# Shaping a minibinder for 4-oxalocrotonate decarboxylase

The target is 4-oxalocrotonate decarboxylase, a bacterial enzyme involved in breaking down aromatic compounds.

Target sequence: MNEAERELLETVRRARAERRTVPSKGSERNVALEGAFRIQAELAAGRPLKGYKLGLVSPAKQRQMGIDRPVWGRVFSEMIHAHEVRLSDFIQPRVEPEVAALLASDLPAGSSEGAAMRAVAGFVLAVDILDSIWEGYRFTLAEVVADNTSGGGFLMGERLLEAPPAGDLELWLDGELLGRGPVTALGNPYRQLATLADMAGGLSAGQVVFLGSPAAAQPARPGTLTLLSAAGSLSARLV

The starting design is a 74-residue minibinder: MYRITYNPELNLSVRVTPLPEEEREDRDERYLAAVLYNGDLYAIKVKPSDVSVDDEGFLEIPDERVLELLRERR

Here is the predicted structure of the unmutated complex.
């Protein structure tokens, strides 16, 4: 790990320990994407891995960031919440509606889309509770990846679905619509899983993958958060 | 052919599919049960004696038996 990578590592570690935001260095951030993933791996040590999350799944955002595939973060067991989320546990949380895939079987690196289809047990409705150390969600590619691709917390529906829902995901906070977008904007989930398996060195049975959102993330505020879809709903209290 | 059953009172979702012969550790392990229970996913290799066919021709395992199989893994 070179000096620039160690500086970024310590920046992320300190910001999370102190629960404070840090301004992006912008073009002065001299860390390659591979180095940012080494930092993410270092910060993951000792934490019980539950799965992964995708970020930057939109082709438009990928072009803006100069990449041709999503980035990803690690999801740890303590990040999964049930019915209540305490917002004060986060630095600057935002929420977005998602679908997650659950794996019944291992999916090694190099696997085909067909292998991914066979490995998937099914899908659940999900909410990504993003949390970034980077002030105002402004960051470079290396900065966001080092910060675990803004992984903060996650909500999962209790019902395993055979397929992602048809139509739109709608995320509501009490009576206010926070965001809406078509599930098809997430693309082919099995292709995305095969790509992730390549990038992460394989996926394991029992893991969850949060597949990204068709809608822009919005600030988390207290209230009852409800994700609505054609396949049902998922609710939690933000306190 | 499979479907996913859901019991909301138990928060239990179950998918039963045939287990390919090359993945069997025991010749009696003919099926795979993927079980989502209280937010955790389990993959359980099961015997034909645990599996029935419902009125529509889909493979299933009674919910109580699924919970027993989960406890046996603990």
């Amino acid at each position: 790990m070179n000096e620039a990578e160690r500086e970024l590592l310590e920046t992320v570690r300190r910001a999370r320990a102190e629960r404070r935001t840090v301004p992006s260095k912008g073009s002065e951030r001299n860390v390659a994407l591979e180095g940012a993933f080494r930092i993410q791996a270092e910060l993951a040590a000792g934490r019980p891995l539950k799965g992964y999350k995708l970020g930057l799944v939109s082709p438009a955002k990928q072009r803006q960031m100069g990449i041709d595939r999503p980035v990803w973060g690690r999801v740890f067991s303590e990040m999964i919440h049930a019915h209540e989320v305490r917002l004060s546990d986060f630095i600057q949380p935002r929420v977005e509606p998602e679908v997650a895939a659950l794996l019944a079987s291992d999916l090694p690196a190099g696997s085909s889309e067909g292998a991914a289809m066979r490995a998937v047990a099914g899908f659940v409705l999900a909410v990504d509770i993003l949390d970034s150390i980077w002030e105002g969600y402004r960051f470079t590619l290396a900065e966001v990846v080092a910060d675990n691709t803004s992984g903060g917390g996650f909500l999962m529906g209790e019902r395993l679905l055979e397929a992602p829902p048809a139509g739109d995901l709608e995320l509501w906070l009490d009576g206010e619509l926070l965001g809406r977008g078509p599930v098809t904007a997430l693309g082919n989930p099995y292709r995305q899983l095969a790509t992730l398996a390549d990038m992460a060195g394989g996926l394991s049975a029992g893991q969850v993958v949060f597949l990204g959102s068709p809608a822009a993330a919005q600030p988390a505020r207290p209230g009852t958060l409800t994700l609505l879809s054609a396949a049902g709903s998922l609710s939690a209290r933000l306190v | 052919m499979y479907r996913i059953t859901y019991n909301p009172e138990l928060n239990l979702s179950v998918r039963v599919t045939p287990l390919p012969e090359e993945e069997r550790e025991d010749r009696d392990e003919r099926y795979l049960a993927a079980v989502l229970y209280n937010g955790d996913l389990y993959a359980i290799k099961v015997k034909p004696s645990d599996v029935s066919v419902d009125d529509e021709g889909f493979l299933e395992i009674p919910d109580e038996r699924v919970l027993e199989l989960l406890r046996e893994r603990r």

The site combines strand residues, including the target's Lys50, Leu102, Leu103 and Ala121, with loops around His83 and from Gly157 to Glu162. Nothing here has been measured: structures and outcomes alike are computed predictions.

Each variant makes one or two swaps in the incumbent, the best design so far, and is compared with it. Swaps are always in the binder, and the residues they contact are the target's.

## Along the target's Glu158–Glu162 loop

Is Ile4Lys with Leu32Ile favourable for binding? The prediction is strongly unfavourable. The binder's Ile4, in a loop, lies against Leu160, Leu161 and Glu162, while Leu32, in its third strand, only grazes Ala104. The variant cannot be placed reliably on the target. A charge beside two leucines may be costly, but either swap could be responsible.

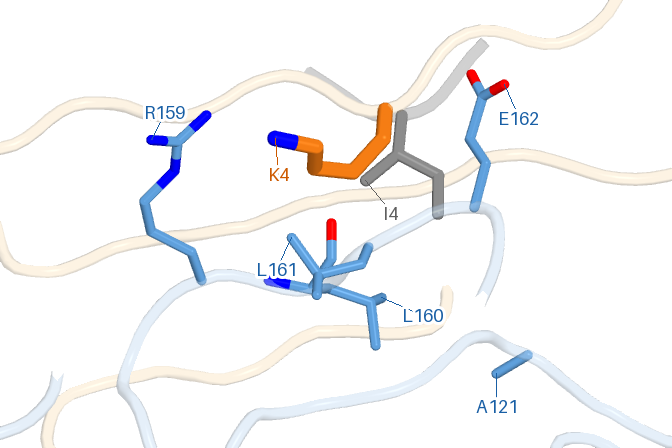
Ile4Lys near the target's Leu160, Leu161 and Glu162, with the old side chain gray, the new one orange and target residues blue. In every panel, a dashed line is a polar contact in that particular model; the description keeps to bonds found in a majority of the models.

Does Ile4Val with Arg15Lys help or harm? It harms predicted binding. The shorter valine keeps the backbone hydrogen bond to Glu162 but no longer reaches Leu161. At position 15, in the second strand, lysine bonds to the backbone of Ala121 where arginine bonded to that of Val120. The binder's Leu41 also loses Ala121, so no single cause stands out.

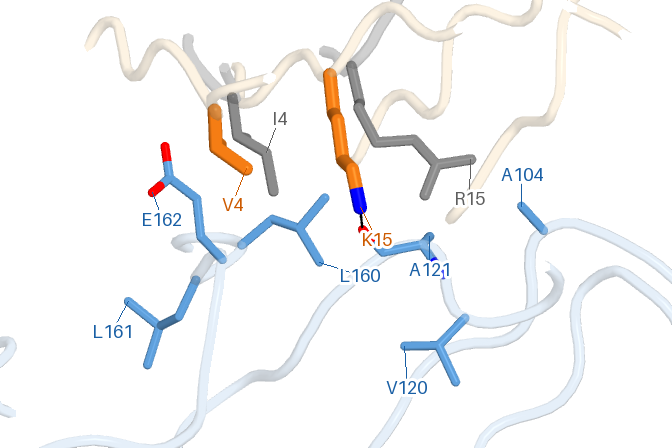
Ile4Val and Arg15Lys with the target's Val120, Ala121 and Leu160 to Glu162.

What should Tyr6Arg with Asn11Pro do to binding strength? Probably weaken it greatly. The binder's Tyr6, in the first strand, rests on Arg159, and its Asn11 on Glu158; afterwards, no dependable complex emerges. Arginine may repel Arg159, and proline, which lacks a backbone NH, may disturb the second strand.

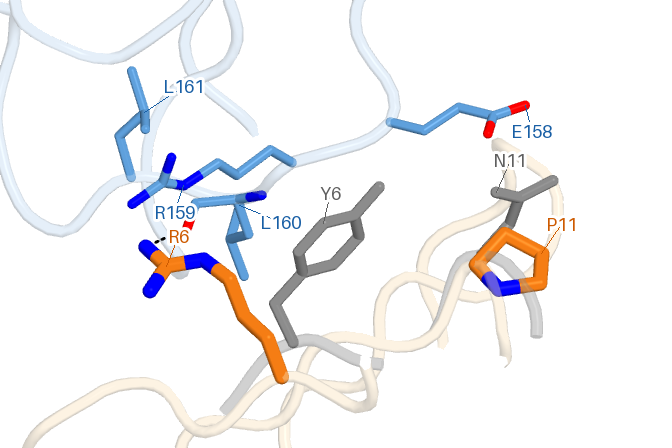
Tyr6Arg and Asn11Pro beside the target's Glu158, Arg159 and Leu160.

## The binder's third and fourth strands

Is the Ala34Ser variant predicted to bind more strongly? No, it appears to bind more weakly. Both side chains merely brush Ala104 and Ala121 from the third strand, so the contacts don't explain the drop.

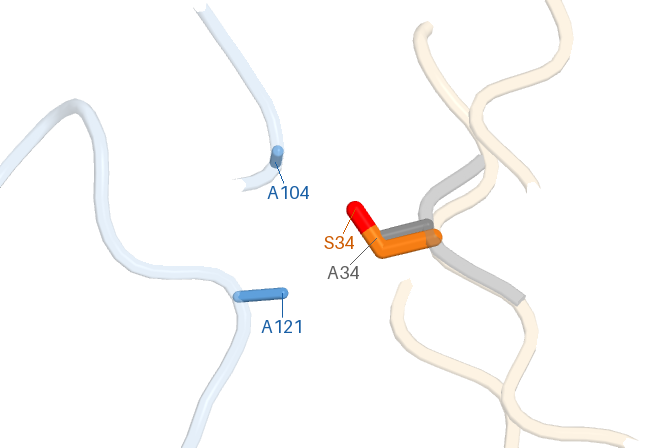
Ala34Ser near the target's Ala104 and Ala121.

Is Leu41Tyr favourable or unfavourable? Highly favourable in the prediction, and this variant becomes the incumbent. Leucine, in the fourth strand, touches Leu102, Leu103, Ala121 and Gly206. Tyrosine gives up Ala121 but extends to Gln207 and Val208, hydrogen-bonds to the backbone of Leu103, and bonds through its own backbone to Lys50. A broad ring with a polar tip seems to suit this greasy patch with an available backbone group. Elsewhere, the binder's Tyr6 gains a hydrogen bond to Glu158, while Ile4 and Arg15 lose theirs to Glu162 and Val120.

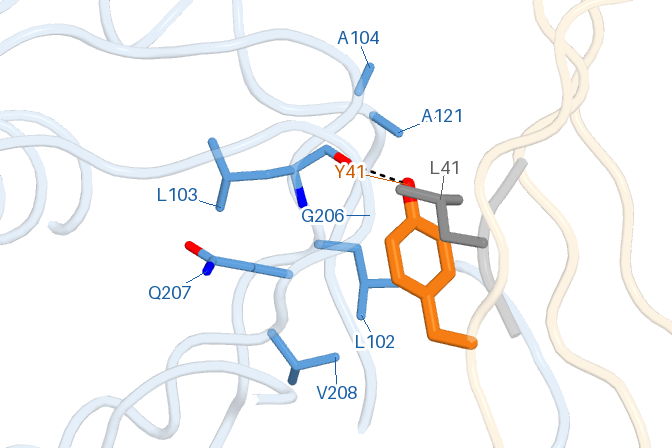
Leu41Tyr among the target's Leu102, Leu103, Gly206, Gln207 and Val208.

## Around the target's Ala121 and Leu103

Does Arg15His help or harm? It is predicted to do serious harm. In the incumbent, the binder's Arg15 bonds to the backbone of Ala121 and forms a salt bridge with Glu162. Histidine keeps only the Ala121 bond. Shorter and mostly uncharged, it is probably a poor partner for the glutamate.

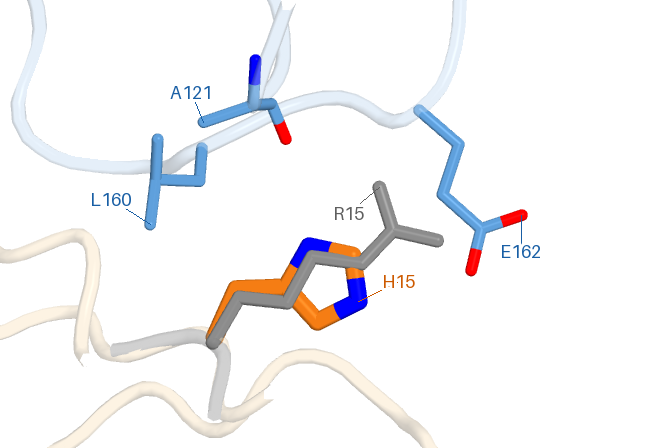
Arg15His with the target's Ala121, Leu160 and Glu162.

What would Ala43Glu be expected to do to binding? Probably weaken it sharply. The alanine sits in the fourth strand, just within reach of Leu103 and Gly206, and with glutamate the binder finds no convincing position. There may be too little room, or too little water, for a long charged side chain.

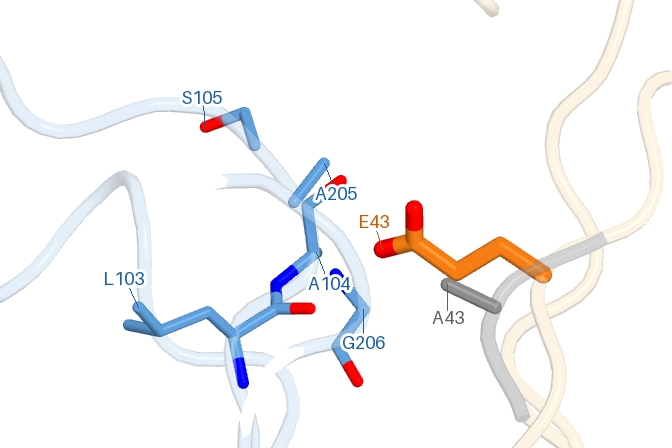
Ala43Glu near the target's Leu103, Ala104 and Gly206.

Is the variant with Arg15Val and Glu23Met predicted to bind more strongly? No, it appears to bind far more weakly. Valine only skims Ala121 and Leu160, losing the hydrogen bond and salt bridge. Loop position 23 touches Ser105 both before and after. That points towards position 15, though the pair cannot prove it.

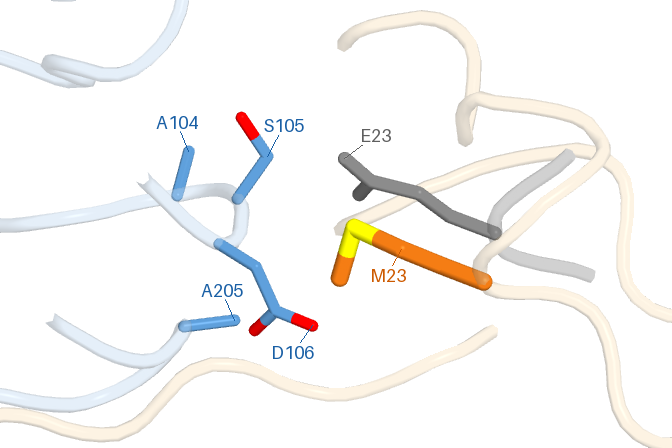
Glu23Met beside the target's Ala104, Ser105 and Asp106.

Is Asn11Gly with Arg15Lys favourable for binding? It is predicted to be favourable, and both swaps pass into the new incumbent. Lysine retains the Ala121 hydrogen bond and Glu162 salt bridge, glycine largely withdraws from Glu158, and the binder's Asn38 gains a hydrogen bond to His83. Neither swap can take sole credit. Arg15Lys also featured in an earlier setback, with a different partner and before Tyr41 arrived, so context may matter.

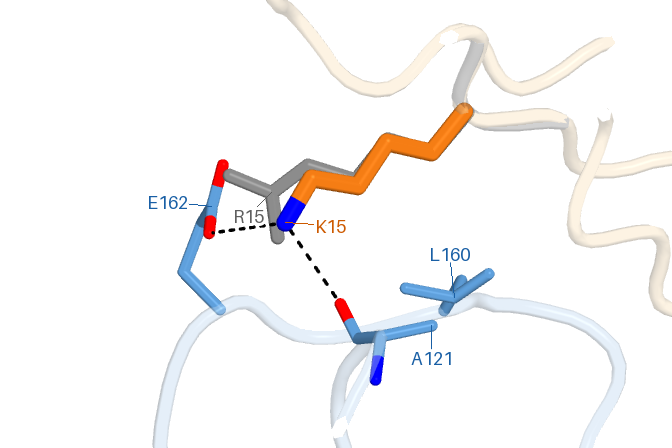
Arg15Lys with the target's Ala121, Leu160 and Glu162.

## The third strand and nearby loops

Does Asn38Gly help or harm? Neither, really, as predicted binding is about the same. This loop position loses its hydrogen bond to His83, and glycine has only a glancing contact with Ala82. The bond therefore seems dispensable.

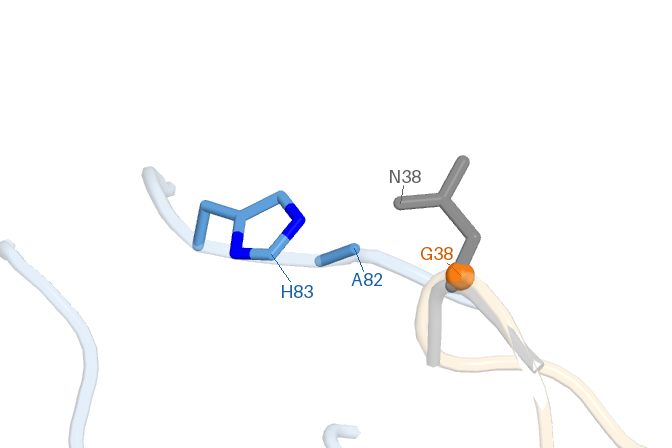
Asn38Gly near the target's Ala82 and His83.

What should Ala34Ser with Glu56Asp do to binding strength? Probably nothing. Serine adds a faint touch of Ala104 to alanine's light contacts with Ala121 and Leu160, and loop position 56 has no lasting partner either way. The binder's Ser13 and Glu23 gain hydrogen bonds to the target's backbone, though Glu23 also comes close to the like-charged Asp106.

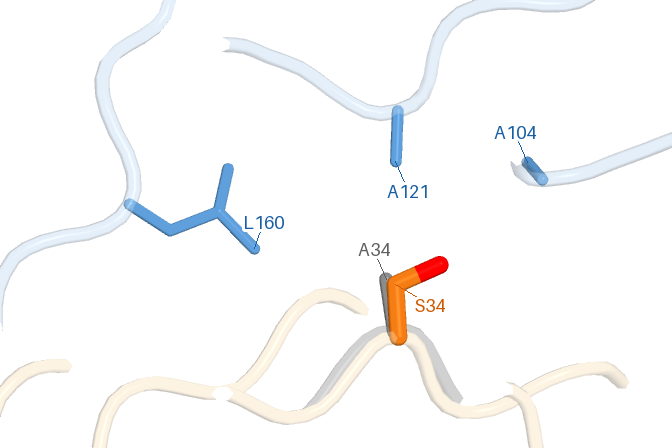
Ala34Ser with the target's Ala104, Ala121 and Leu160.

Is the Ala34Arg variant predicted to bind more strongly? No, it appears much weaker. Arginine finds no stable partner in place of Ala121 and Leu160. Despite some new contacts elsewhere, the binder's Lys15 loses its bond to Ala121, Leu32 leaves Ala104 and Ser13 leaves Arg159. The bulky side chain may be unsettling its neighbours.

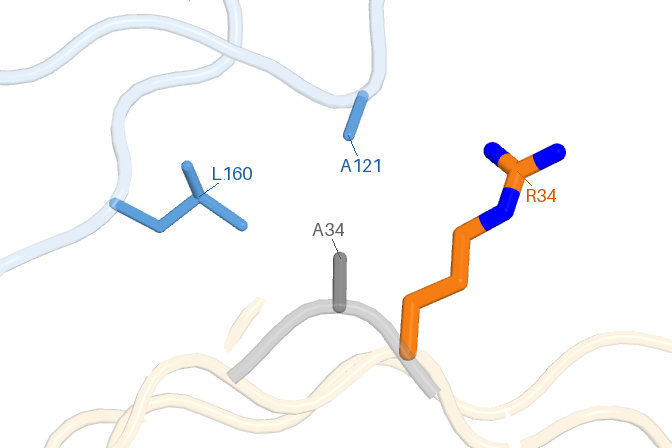
Ala34Arg near the target's Ala121 and Leu160.

Is Lys15Trp with Leu36Tyr favourable or unfavourable? Very unfavourable, by prediction. Tryptophan leans on Ala121 but loses lysine's hydrogen bond and salt bridge. In the third strand, Leu36 nestles against Leu102, Val124 and Glu158 to Leu160; tyrosine keeps these and adds Met156 and a bond to the backbone of Gly157. The whole binder shifts, however, dropping contacts with Leu161 and Ala104. The lost charge, the added bulk or both could be to blame.

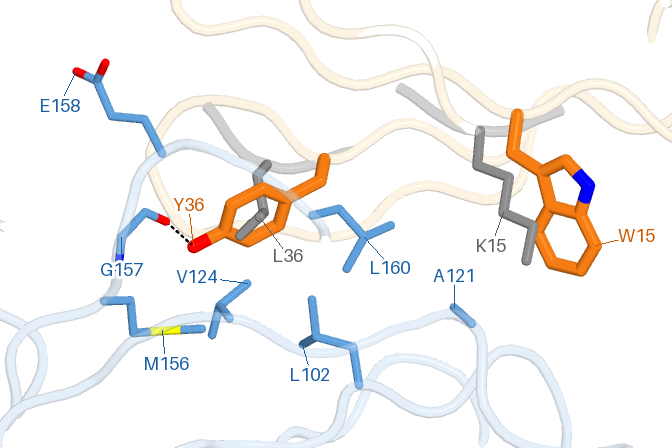
Leu36Tyr and Lys15Trp with the target's Leu102, Ala121, Val124, Gly157 and Glu162.

## The hydrophobic centre and its rim

Does Ile4Val with Tyr41Leu help or harm? It harms predicted binding badly. Valine loses Leu161. Leucine regains Ala121 but surrenders Gly206 to Val208 and the hydrogen bonds to Lys50 and Leu103, and the binder's Lys15 loses its salt bridge. Since Leu41Tyr alone brought a large gain, its reversal is the likelier cause.

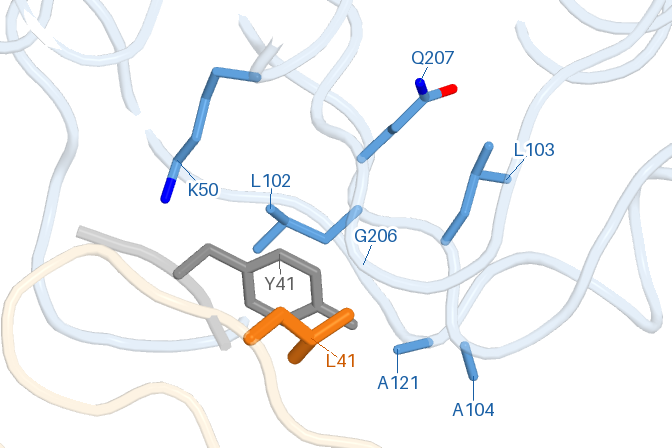
Tyr41Leu among the target's Lys50, Leu102, Leu103, Gly206 and Gln207.

What would Leu36Ile with Tyr41Leu be expected to do to binding? Probably weaken it a great deal. Isoleucine, branched nearer the backbone, loses Leu102 and Arg159. Leu41 keeps the Lys50 backbone bond but settles against Lys50, Met156 and Val208, away from Leu102 and Leu103. Neither position now covers Leu102, although isoleucine's share of the loss is unclear.

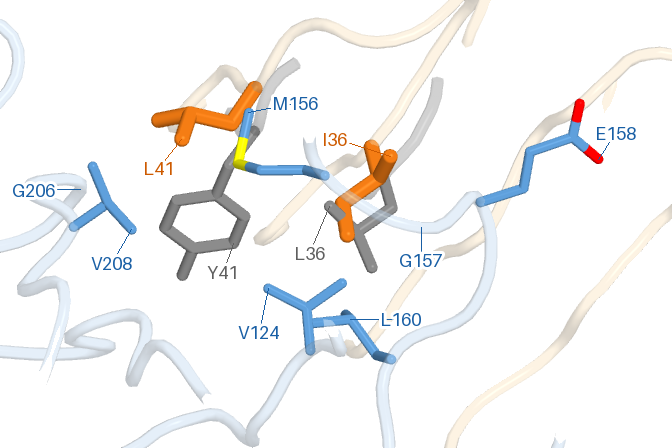
Tyr41Leu and Leu36Ile with the target's Val124, Met156, Leu160 and Val208.

Is Ala34Ser alone predicted to make this incumbent bind more strongly? No, it appears comparable. Serine sits lightly against Ala121 and Leu160, as alanine does, and also grazes Ala104. The binder's Ser13 gains a bond to the backbone of Glu158, while Leu36 loses touch with that residue. The penalty seen in the starting design does not recur.

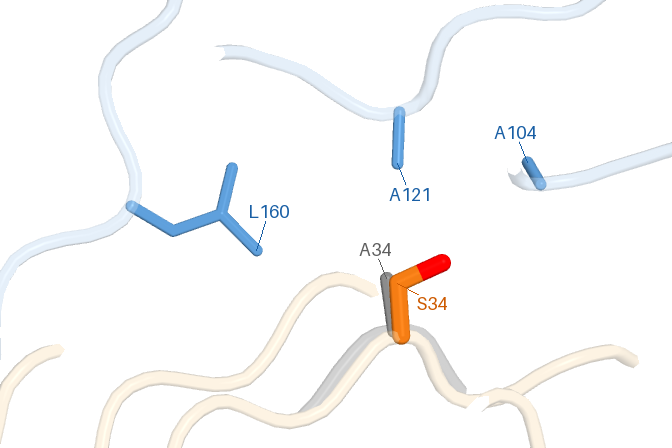
Ala34Ser beside the target's Ala104, Ala121 and Leu160.

Is Ile4Val with Asn38Asp favourable for binding? It looks neutral in the prediction. Valine again gives up Leu161, and aspartate preserves asparagine's hydrogen bond to His83. Valine thus seems tolerable here, strengthening the case against Tyr41Leu in their earlier pairing.

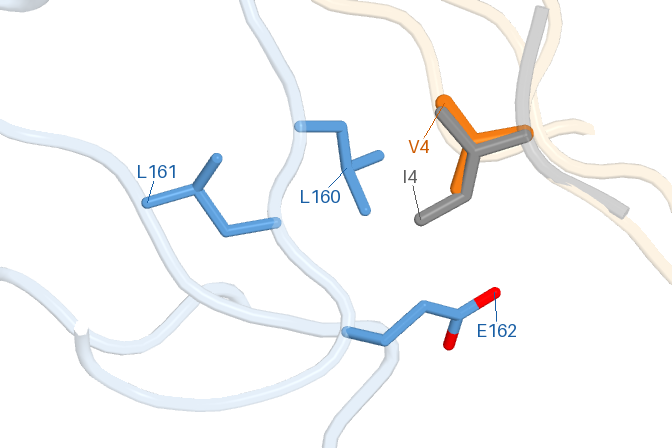
Ile4Val with the target's Leu160, Leu161 and Glu162.

Does Asp55Glu help or harm? Neither, according to the prediction. The swap keeps the charge at a loop position where neither side chain persistently meets the target.

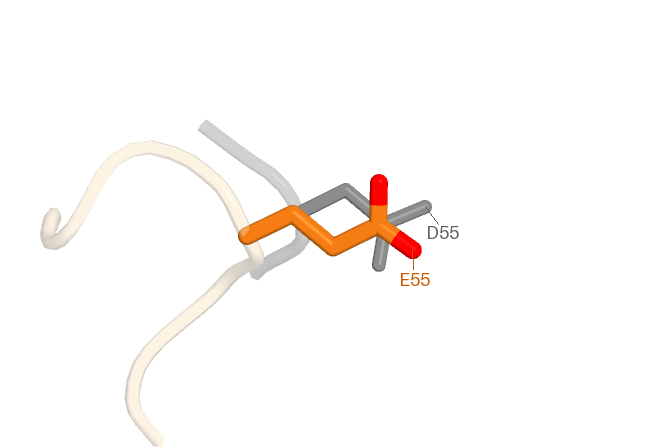
Asp55Glu, with no target residue near enough to be drawn.

## What this target wants

The best design overall carries Asn11Gly, Arg15Lys and Leu41Tyr. It has a confidently modelled interface and is predicted to bind far better than the start.

Final sequence: MYRITYNPELGLSVKVTPLPEEEREDRDERYLAAVLYNGDYYAIKVKPSDVSVDDEGFLEIPDERVLELLRERR

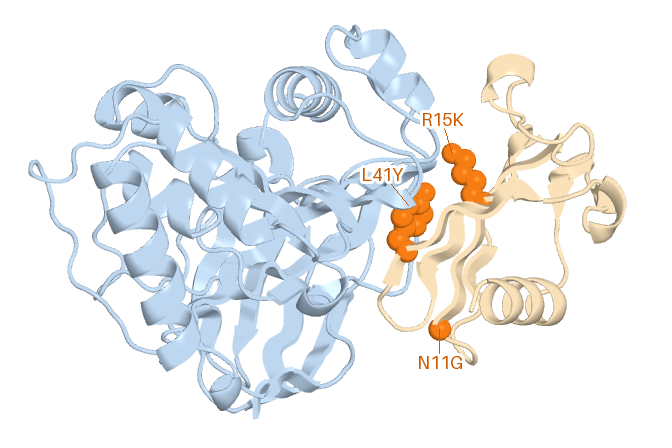
The final complex, with the target pale blue, the binder pale orange and side chains that differ from the start as orange spheres.

The predictions most clearly favour tyrosine at binder position 41, covering the target's Leu102, Leu103 and Gly206 to Val208 while bonding to the Leu103 backbone. They also favour a long, positive side chain at 15, lysine or arginine, that can reach both Ala121 and Glu162.

The binder's Leu36 and Tyr6 are worth keeping, as is an aliphatic residue at 4, though these were changed only in paired swaps. Its Ser13 bonds to the backbone of Leu160 and its Asp40 forms a salt bridge with Lys50, but neither was varied.

Positions 34 and 43 fare best when small, while 38, 55 and 56 tolerate the swaps tried. The predictions argue against long charged side chains at 34 or 43, losing the positive charge at 15, and returning to leucine at 41.